# Antibody Fv design review: acylphosphatase

The target is acylphosphatase from Bacillota: MERRKYLFKGRVQGVGFRFRCFSIANELKLTGFVKNEYDGSVSMEVQGEGMIIERMIEKLYQQPFIEIEQIHYHLLNIKENEKSFEIRY

The starting Fv, with heavy chain (HC) and light chain (LC) each numbered sequentially: VH: QVQLQESGPGLVKPSQTLSLTCSFSGFSLSTSGNGVGWIRQPSGKGLEWLAHIASDDYKYYNPSLKSRLTISKDTSKNQVSLKITSVTAADTAVYFCAHMDLDEISFDYWGQGTLVTVSS VL: DIQMTQSTSSLSASVGDRVTITCRASQSILSMLNWYQQKPGKAVKLLIYYASILQSGVPSRFSGSGSGTDYTLTISSLQQEDFATYFCQQTYGRSLTFGQGTKLEIK

A model of the two together, with the target as the first chain:
């Protein structure tokens, strides 16, 4: 069980990225949130088993229209009692 | 408020290029998150997505038709154009343009459509 | 391409009925599915996006559900203005394919 903060750069806004994160995370039973940033990047906090988080990232690379050019993450402390993955605005 | 209107030639001969124009108001293609797409409907049949264009001029084409399609925009005129080369009777359809919400990937406002008939 | 199948091309119902329209994808589409309403002489209307999210201004009698390959549009109490043709559309693949449509007719 770990929590990661990702930053995605590339063609990641205006391509359905946040909704795809939402759908994939909920199918994989991961929790957290995804948000567009003012600089055109997307940030995501995601919590679950590390192998499952990696599966989510693999699926995001396979989505149409999306082009992830840079990806970076660091670990965060676990957030207790988080039950869902949400889109934040 | 958001409005779109298609214009086209009505009748096109086989092998010619079909040119369509979408004129719109109530949104701008200079604003991120907005797109315009083209969808067609042959008589008595379903809907077929053709192409869409994003505010940054990035273009998306139906892979089965890509070699024949060209989409472009003129942001200052609030217009989007579609060209279809080498038309046949199979291209006879009502052609719609629609505003596309690029975050949802949904066509949330449509024009009324324009009929194009391909006939000799 | 991901094919979308609406197995019922025409459906008859009465005002007040609960109506369900189905749509099946040729592979899992992760709820990346829209529903549209088409009436003669009117612009096509988006009803639902992302399988279950109701578009602003759409009456609450419309709802969407499903996952994986199987999706449904439900009208909980059919109204006179709901007689139309309904299309699903997947947005998971490179080709944004539509179902063939289901025409809802008055009984």

Every structure and binding verdict here is predicted, not measured.

## Round 1

HC Ala54→Asp with LC Arg94→Lys produces about the same predicted binding as the starting design, which remains the incumbent. HC position 54 gives up a faint contact with target Arg11, while LC Lys94 settles against target Pro64. HC Asp56 loses its salt bridge to target Arg11 and HC Tyr58 its hydrogen bond to target Glu67, at no evident net cost.

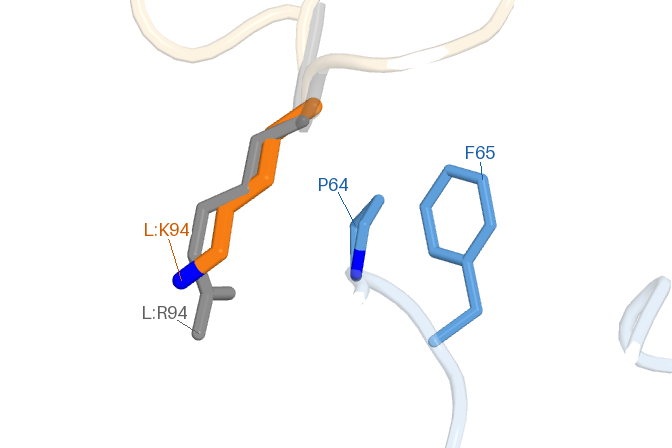
LC Arg94→Lys beside target Pro64 and Phe65, with the old side chain gray, the new one orange and target residues blue. Dashes in these pictures mark polar contacts in a single prediction; the text counts only contacts that most of the models share.

## Round 2

Combining HC Asp103→Thr with LC Leu30→Gly, Tyr92→Ile and Arg94→Asn seems to hurt predicted binding badly. The variant cannot be placed reliably, so its contacts are unknown. HC Asp103 bonds to the target's Gly14 backbone and pairs with its Arg18, making the lost charge one plausible cause.

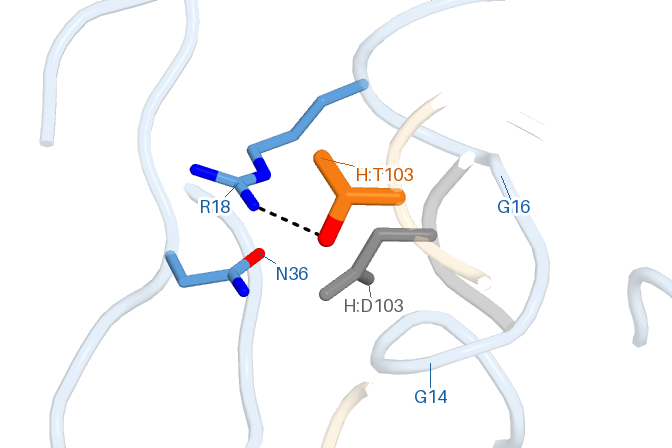
HC Asp103→Thr near target Gly14, Gly16, Arg18 and Asn36.

## Round 3

Between the incumbent and a variant carrying HC Tyr60→Val with LC Met32→Lys, Tyr50→Ser and Thr91→Trp, the better predicted binder is the incumbent, by far. No dependable complex emerges. The mutations strip rings that lie against target Phe65, Phe19 and Phe22 and put a positive charge beside target Arg20; either could contribute.

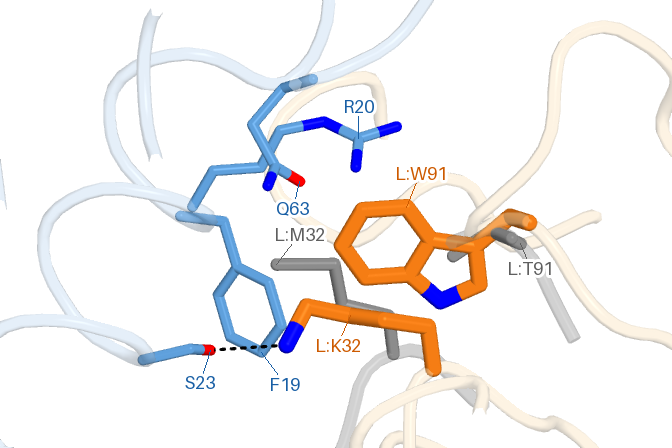
LC Met32→Lys and Thr91→Trp near target Phe19, Arg20, Ser23 and Gln63.

## Round 4

The prediction for LC Leu30→Ser: an improvement, and a new incumbent. The leucine rests against target Glu27, with a backbone bond to target Ser23. Serine instead hydrogen-bonds to that glutamate, as LC Ser28 now does, suggesting that a small hydroxyl suits the carboxylate better than a hydrocarbon. HC Ile105 and LC Tyr50 also gain contacts with target Arg20.

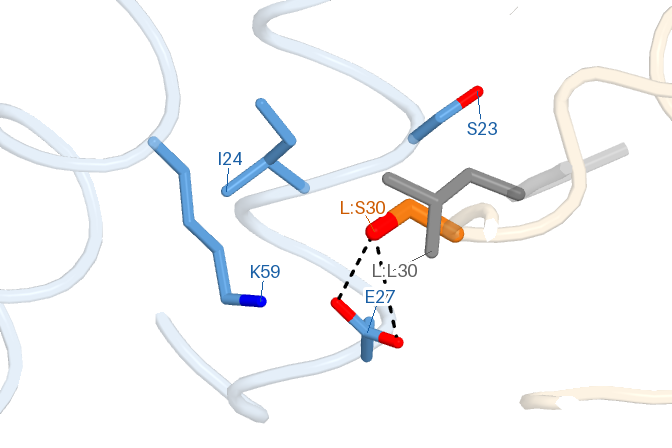
LC Leu30→Ser near target Ser23, Ile24, Glu27 and Lys59.

## Round 5

HC Asp103→Arg with LC Thr91→Tyr produces far looser predicted binding than the incumbent, with no trustworthy placement. Reversing the charge opposite target Arg18 probably turns attraction into repulsion. Tyrosine may also crowd the site where LC Thr91 hydrogen-bonds to target Arg20.

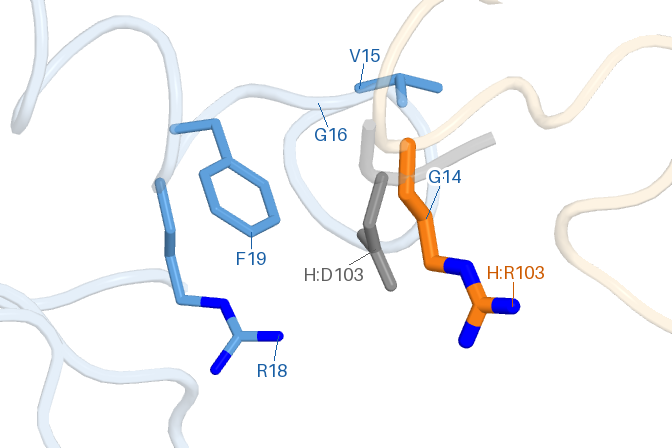
HC Asp103→Arg near target Gly14, Arg18 and Phe19.

## Round 6

Pairing HC Ile105→Leu with LC Tyr50→Phe seems to hurt modelled binding. Leucine keeps contact with target Gly16 and Phe65 but not Arg20. Phenylalanine stays against target Phe19 but lacks the hydroxyl to bond with that same arginine. Both conservative swaps thus withdraw from target Arg20, which may explain the decline.

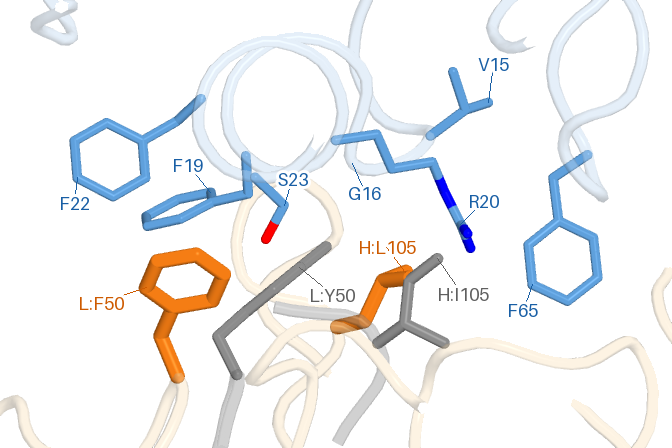
HC Ile105→Leu and LC Tyr50→Phe near target Gly16, Phe19, Arg20 and Phe65.

## Round 7

Of the incumbent and the LC Arg94→Glu variant, neither is predicted to bind better, so the incumbent stays. Arginine only grazes target Pro64 and Phe65, and glutamate only grazes the proline. Such marginal contact probably explains why a charge reversal is tolerated.

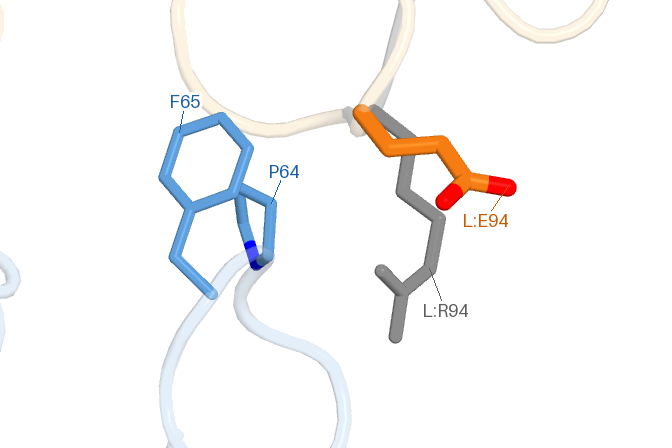
LC Arg94→Glu beside target Pro64 and Phe65.

## Round 8

The prediction for HC Ala54→Asp alone: a neutral change, not carried forward. Alanine brushes target Arg11, and aspartate forms no lasting contact despite its complementary charge.

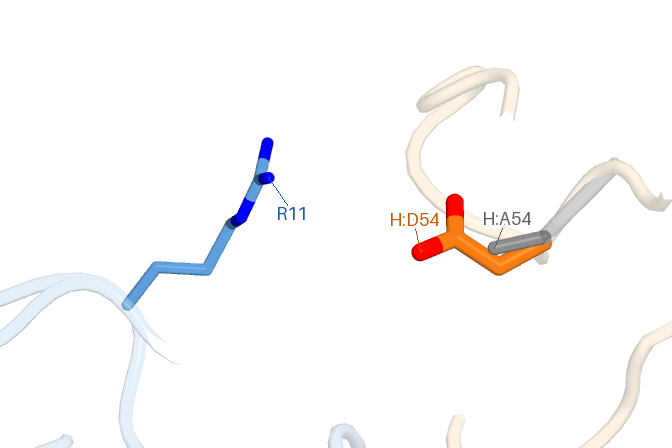
HC Ala54→Asp beside target Arg11.

## Round 9

HC Leu102→Ile, Asp103→Asn and Ile105→Leu with LC Tyr92→Arg produce much looser computed binding than the incumbent. The binding geometry is unresolved. Suspects include the loss of the acid facing target Arg18 and of the tyrosine that engages target Gln62 and Gln63.

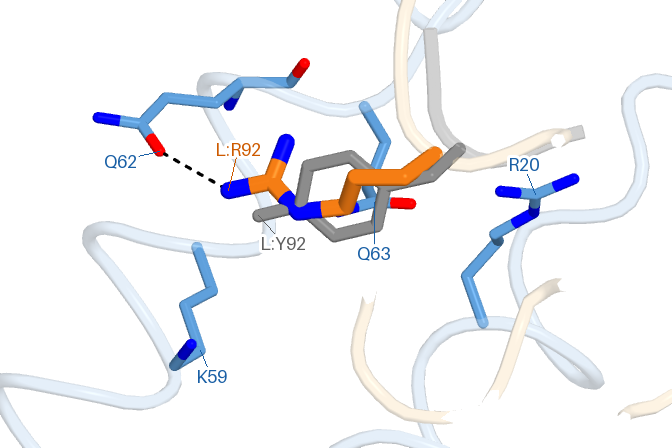
LC Tyr92→Arg near target Arg20, Lys59, Gln62 and Gln63.

## Round 10

Combining HC Leu102→Gly with LC Ser30→Leu, Met32→Phe and Arg94→Glu seems to hurt predicted binding severely. Glycine keeps the backbone bond to target Gly16, and glutamate stays peripheral. Phenylalanine trades target Ile24 and Gln63 for Phe19 and Ser23. With leucine back, both serine bonds to target Glu27 vanish, as do the contacts gained with target Arg20 in round 4. That reversal is a likely contributor, though it is not isolated.

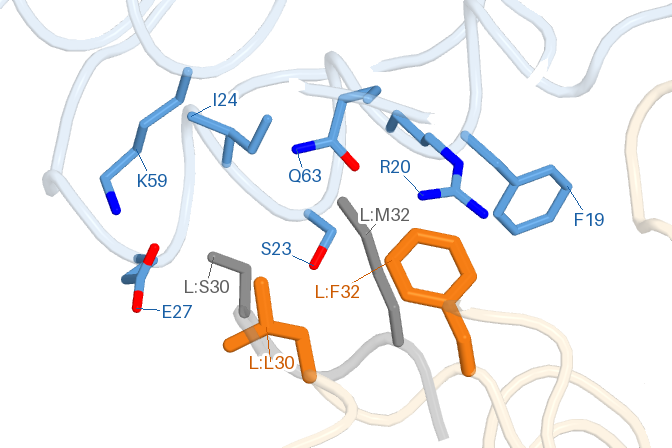
LC Met32→Phe and Ser30→Leu near target Phe19, Arg20, Ser23 and Glu27.

## Round 11

Between the incumbent and a variant with HC Asp103→Asn plus LC Ser30→Gln, Tyr50→Val and Arg94→Tyr, the prediction strongly favors the incumbent. The salt bridge to target Arg18 becomes a neutral residue's hydrogen bond, glutamine meets target Ile24 instead of Glu27, and valine retains only target Phe19. LC Tyr94 fits against target Pro64 and Phe65, apparently too little to offset the polar losses.

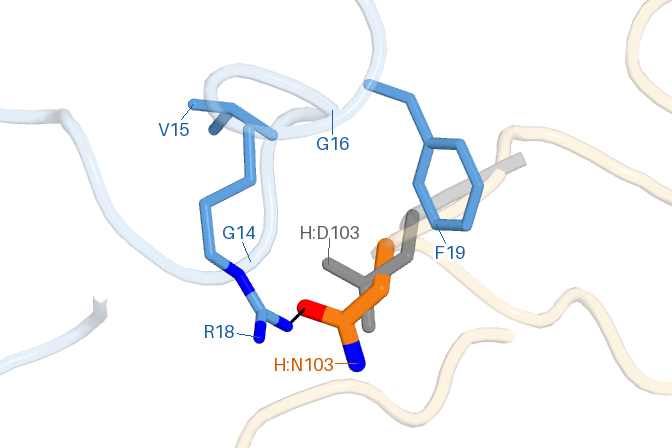
HC Asp103→Asn near target Gly14, Arg18 and Phe19.

## Round 12

The computed verdict on LC Tyr50→Trp: neutral, and not adopted. Tryptophan still covers target Phe19 and Ser23, and lies against target Arg20 rather than hydrogen-bonding to it. New contacts from HC Glu104 and LC Tyr49 to target Phe19 may balance losses around the arginine.

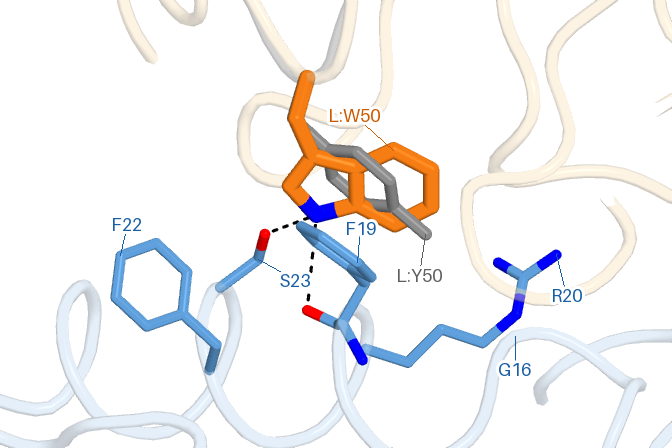
LC Tyr50→Trp near target Phe19, Arg20, Phe22 and Ser23.

## Round 13

LC Tyr92→Ile produces far looser predicted binding than the incumbent. Tyrosine hydrogen-bonds to target Gln62 and leans on Gln63, whereas isoleucine only skims the surface. HC Ile105 and LC Tyr50 also lose their hold on target Arg20. The shorter, branched side chain seems unable to support this patch.

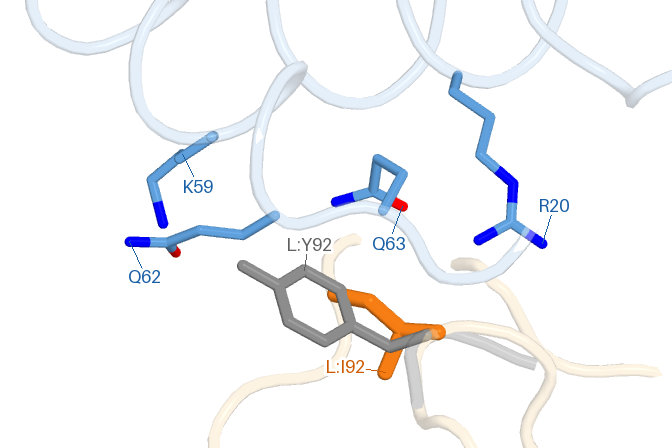
LC Tyr92→Ile near target Arg20, Lys59, Gln62 and Gln63.

## Round 14

Pairing HC Leu102→Gly with HC Asp103→Glu seems to help predicted binding, and the variant becomes the incumbent. Glycine preserves the backbone bond to target Gly16. Glutamate keeps the salt bridge to target Arg18 and adds bonds to the target's Gly14 and Gly16 backbone. Flexibility and reach may together seat the loop better, but neither mutation can be credited alone.

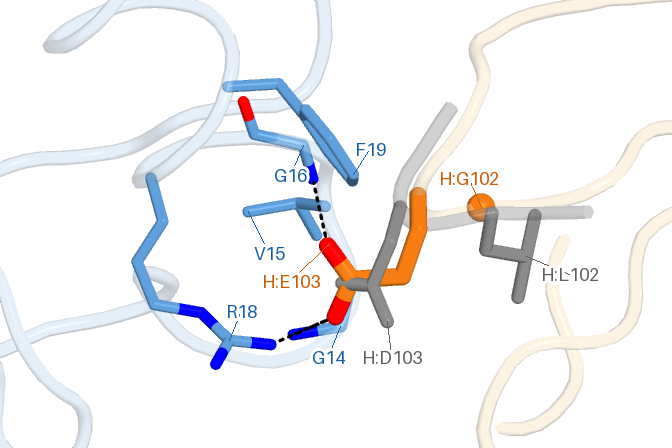
HC Asp103→Glu and Leu102→Gly near target Gly14, Gly16, Arg18 and Phe19.

## Round 15

Of the incumbent and the variant with HC Ala54→Asp and LC Leu96→Phe, the better predicted binder is the incumbent. HC Asp54 now pairs with target Arg11, but HC Asp56 loses that salt bridge. LC Phe96 touches target Pro64 and Phe65 as leucine does, while HC Tyr58 loses its contact with target Phe65 and its bond to Glu67. Since the aspartate is neutral in earlier rounds, crowding by the ring is a plausible but unproven cause.

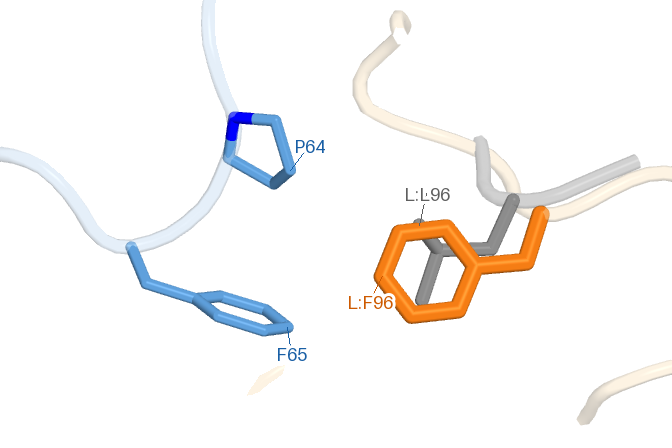
LC Leu96→Phe beside target Pro64 and Phe65.

## Round 16

The prediction for HC Ser32→Ile and Tyr58→Lys with LC Met32→Phe and Arg94→Glu: an improvement, and all are carried forward. Isoleucine reaches target Gln13 from a previously idle position. Lysine replaces a hydrogen bond to target Glu67 with a salt bridge. Phenylalanine keeps target Arg20 and again exchanges Ile24 and Gln63 for Phe19 and Ser23, while glutamate settles against target Phe65.

The Fv also shifts, bringing HC Gly102 and Ile105 to target Val15. The gain belongs to the set, whose LC mutations also appear in the losing variant of round 10.

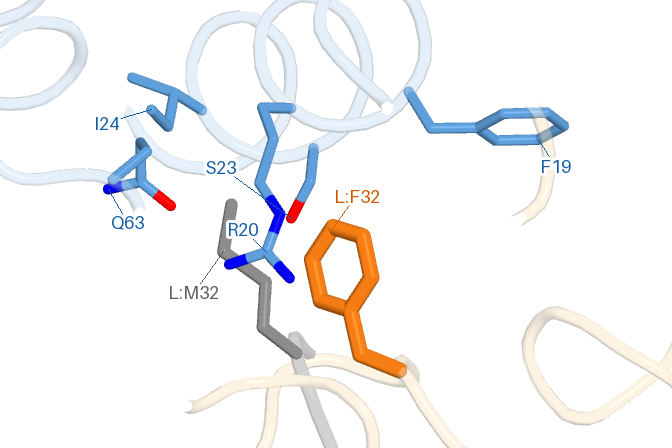
LC Met32→Phe near target Phe19, Arg20, Ser23, Ile24 and Gln63.

## Round 17

HC Glu103→Asp with LC Ser31→Asn, Ser52→Asn and Gly93→Ser produces predicted binding equivalent to that of the incumbent, which stays. Aspartate keeps the salt bridge to target Arg18 but drops the bonds to target Gly14 and Asn36. The LC positions make little or no contact before or after. Charge therefore seems to matter more than length at HC position 103.

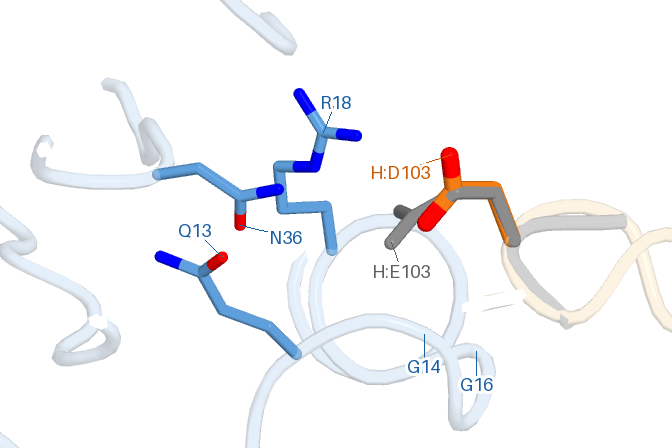
HC Glu103→Asp near target Gly14, Arg18 and Asn36.

## What the target wants from a binder

The best design, from round 16, has a confidently modelled interface and is predicted to bind far better than the start. It carries HC Ser32→Ile, Tyr58→Lys, Leu102→Gly and Asp103→Glu, plus LC Leu30→Ser, Met32→Phe and Arg94→Glu.

Its sequence: VH: QVQLQESGPGLVKPSQTLSLTCSFSGFSLSTIGNGVGWIRQPSGKGLEWLAHIASDDKKYYNPSLKSRLTISKDTSKNQVSLKITSVTAADTAVYFCAHMDGEEISFDYWGQGTLVTVSS VL: DIQMTQSTSSLSASVGDRVTITCRASQSISSFLNWYQQKPGKAVKLLIYYASILQSGVPSRFSGSGSGTDYTLTISSLQQEDFATYFCQQTYGESLTFGQGTKLEIK

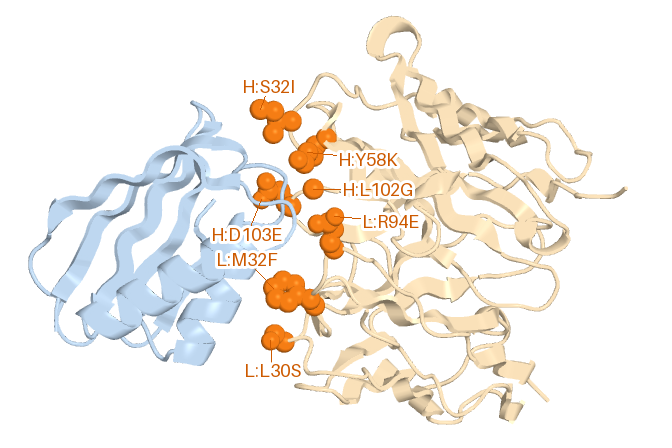
The final complex, with the target pale blue, the binder pale orange and side chains that differ from the start as orange spheres.

The predictions favor an acid at HC position 103 facing target Arg18, beside a backbone grip from HC Gly102 on target Val15 and Gly16. They also favor complementary partners along the target's strands: HC Asp56 and Tyr60 for target Arg11, and HC Lys58 for target Glu67. HC His52, Tyr60 and Ile105 and LC Leu96 supply rings and aliphatic surface around target Phe65.

Along the target's helix, the preference is for aromatics against Phe19, with tyrosine or tryptophan at LC position 50 and, in the final combination, LC Phe32. The backbones of LC Thr91 and Tyr92 hold target Arg20. Single mutations support serine over leucine at LC position 30 and tyrosine over isoleucine at LC position 92, although their bonds to target Glu27 and Gln62 are not evident in the final, shifted complex.

The predictions argue against removing the acid at HC position 103, shrinking the interface tyrosines, or enlarging LC positions 91 and 96. Apart from LC Tyr92→Ile, those warnings rest on combined mutations and are less certain individually.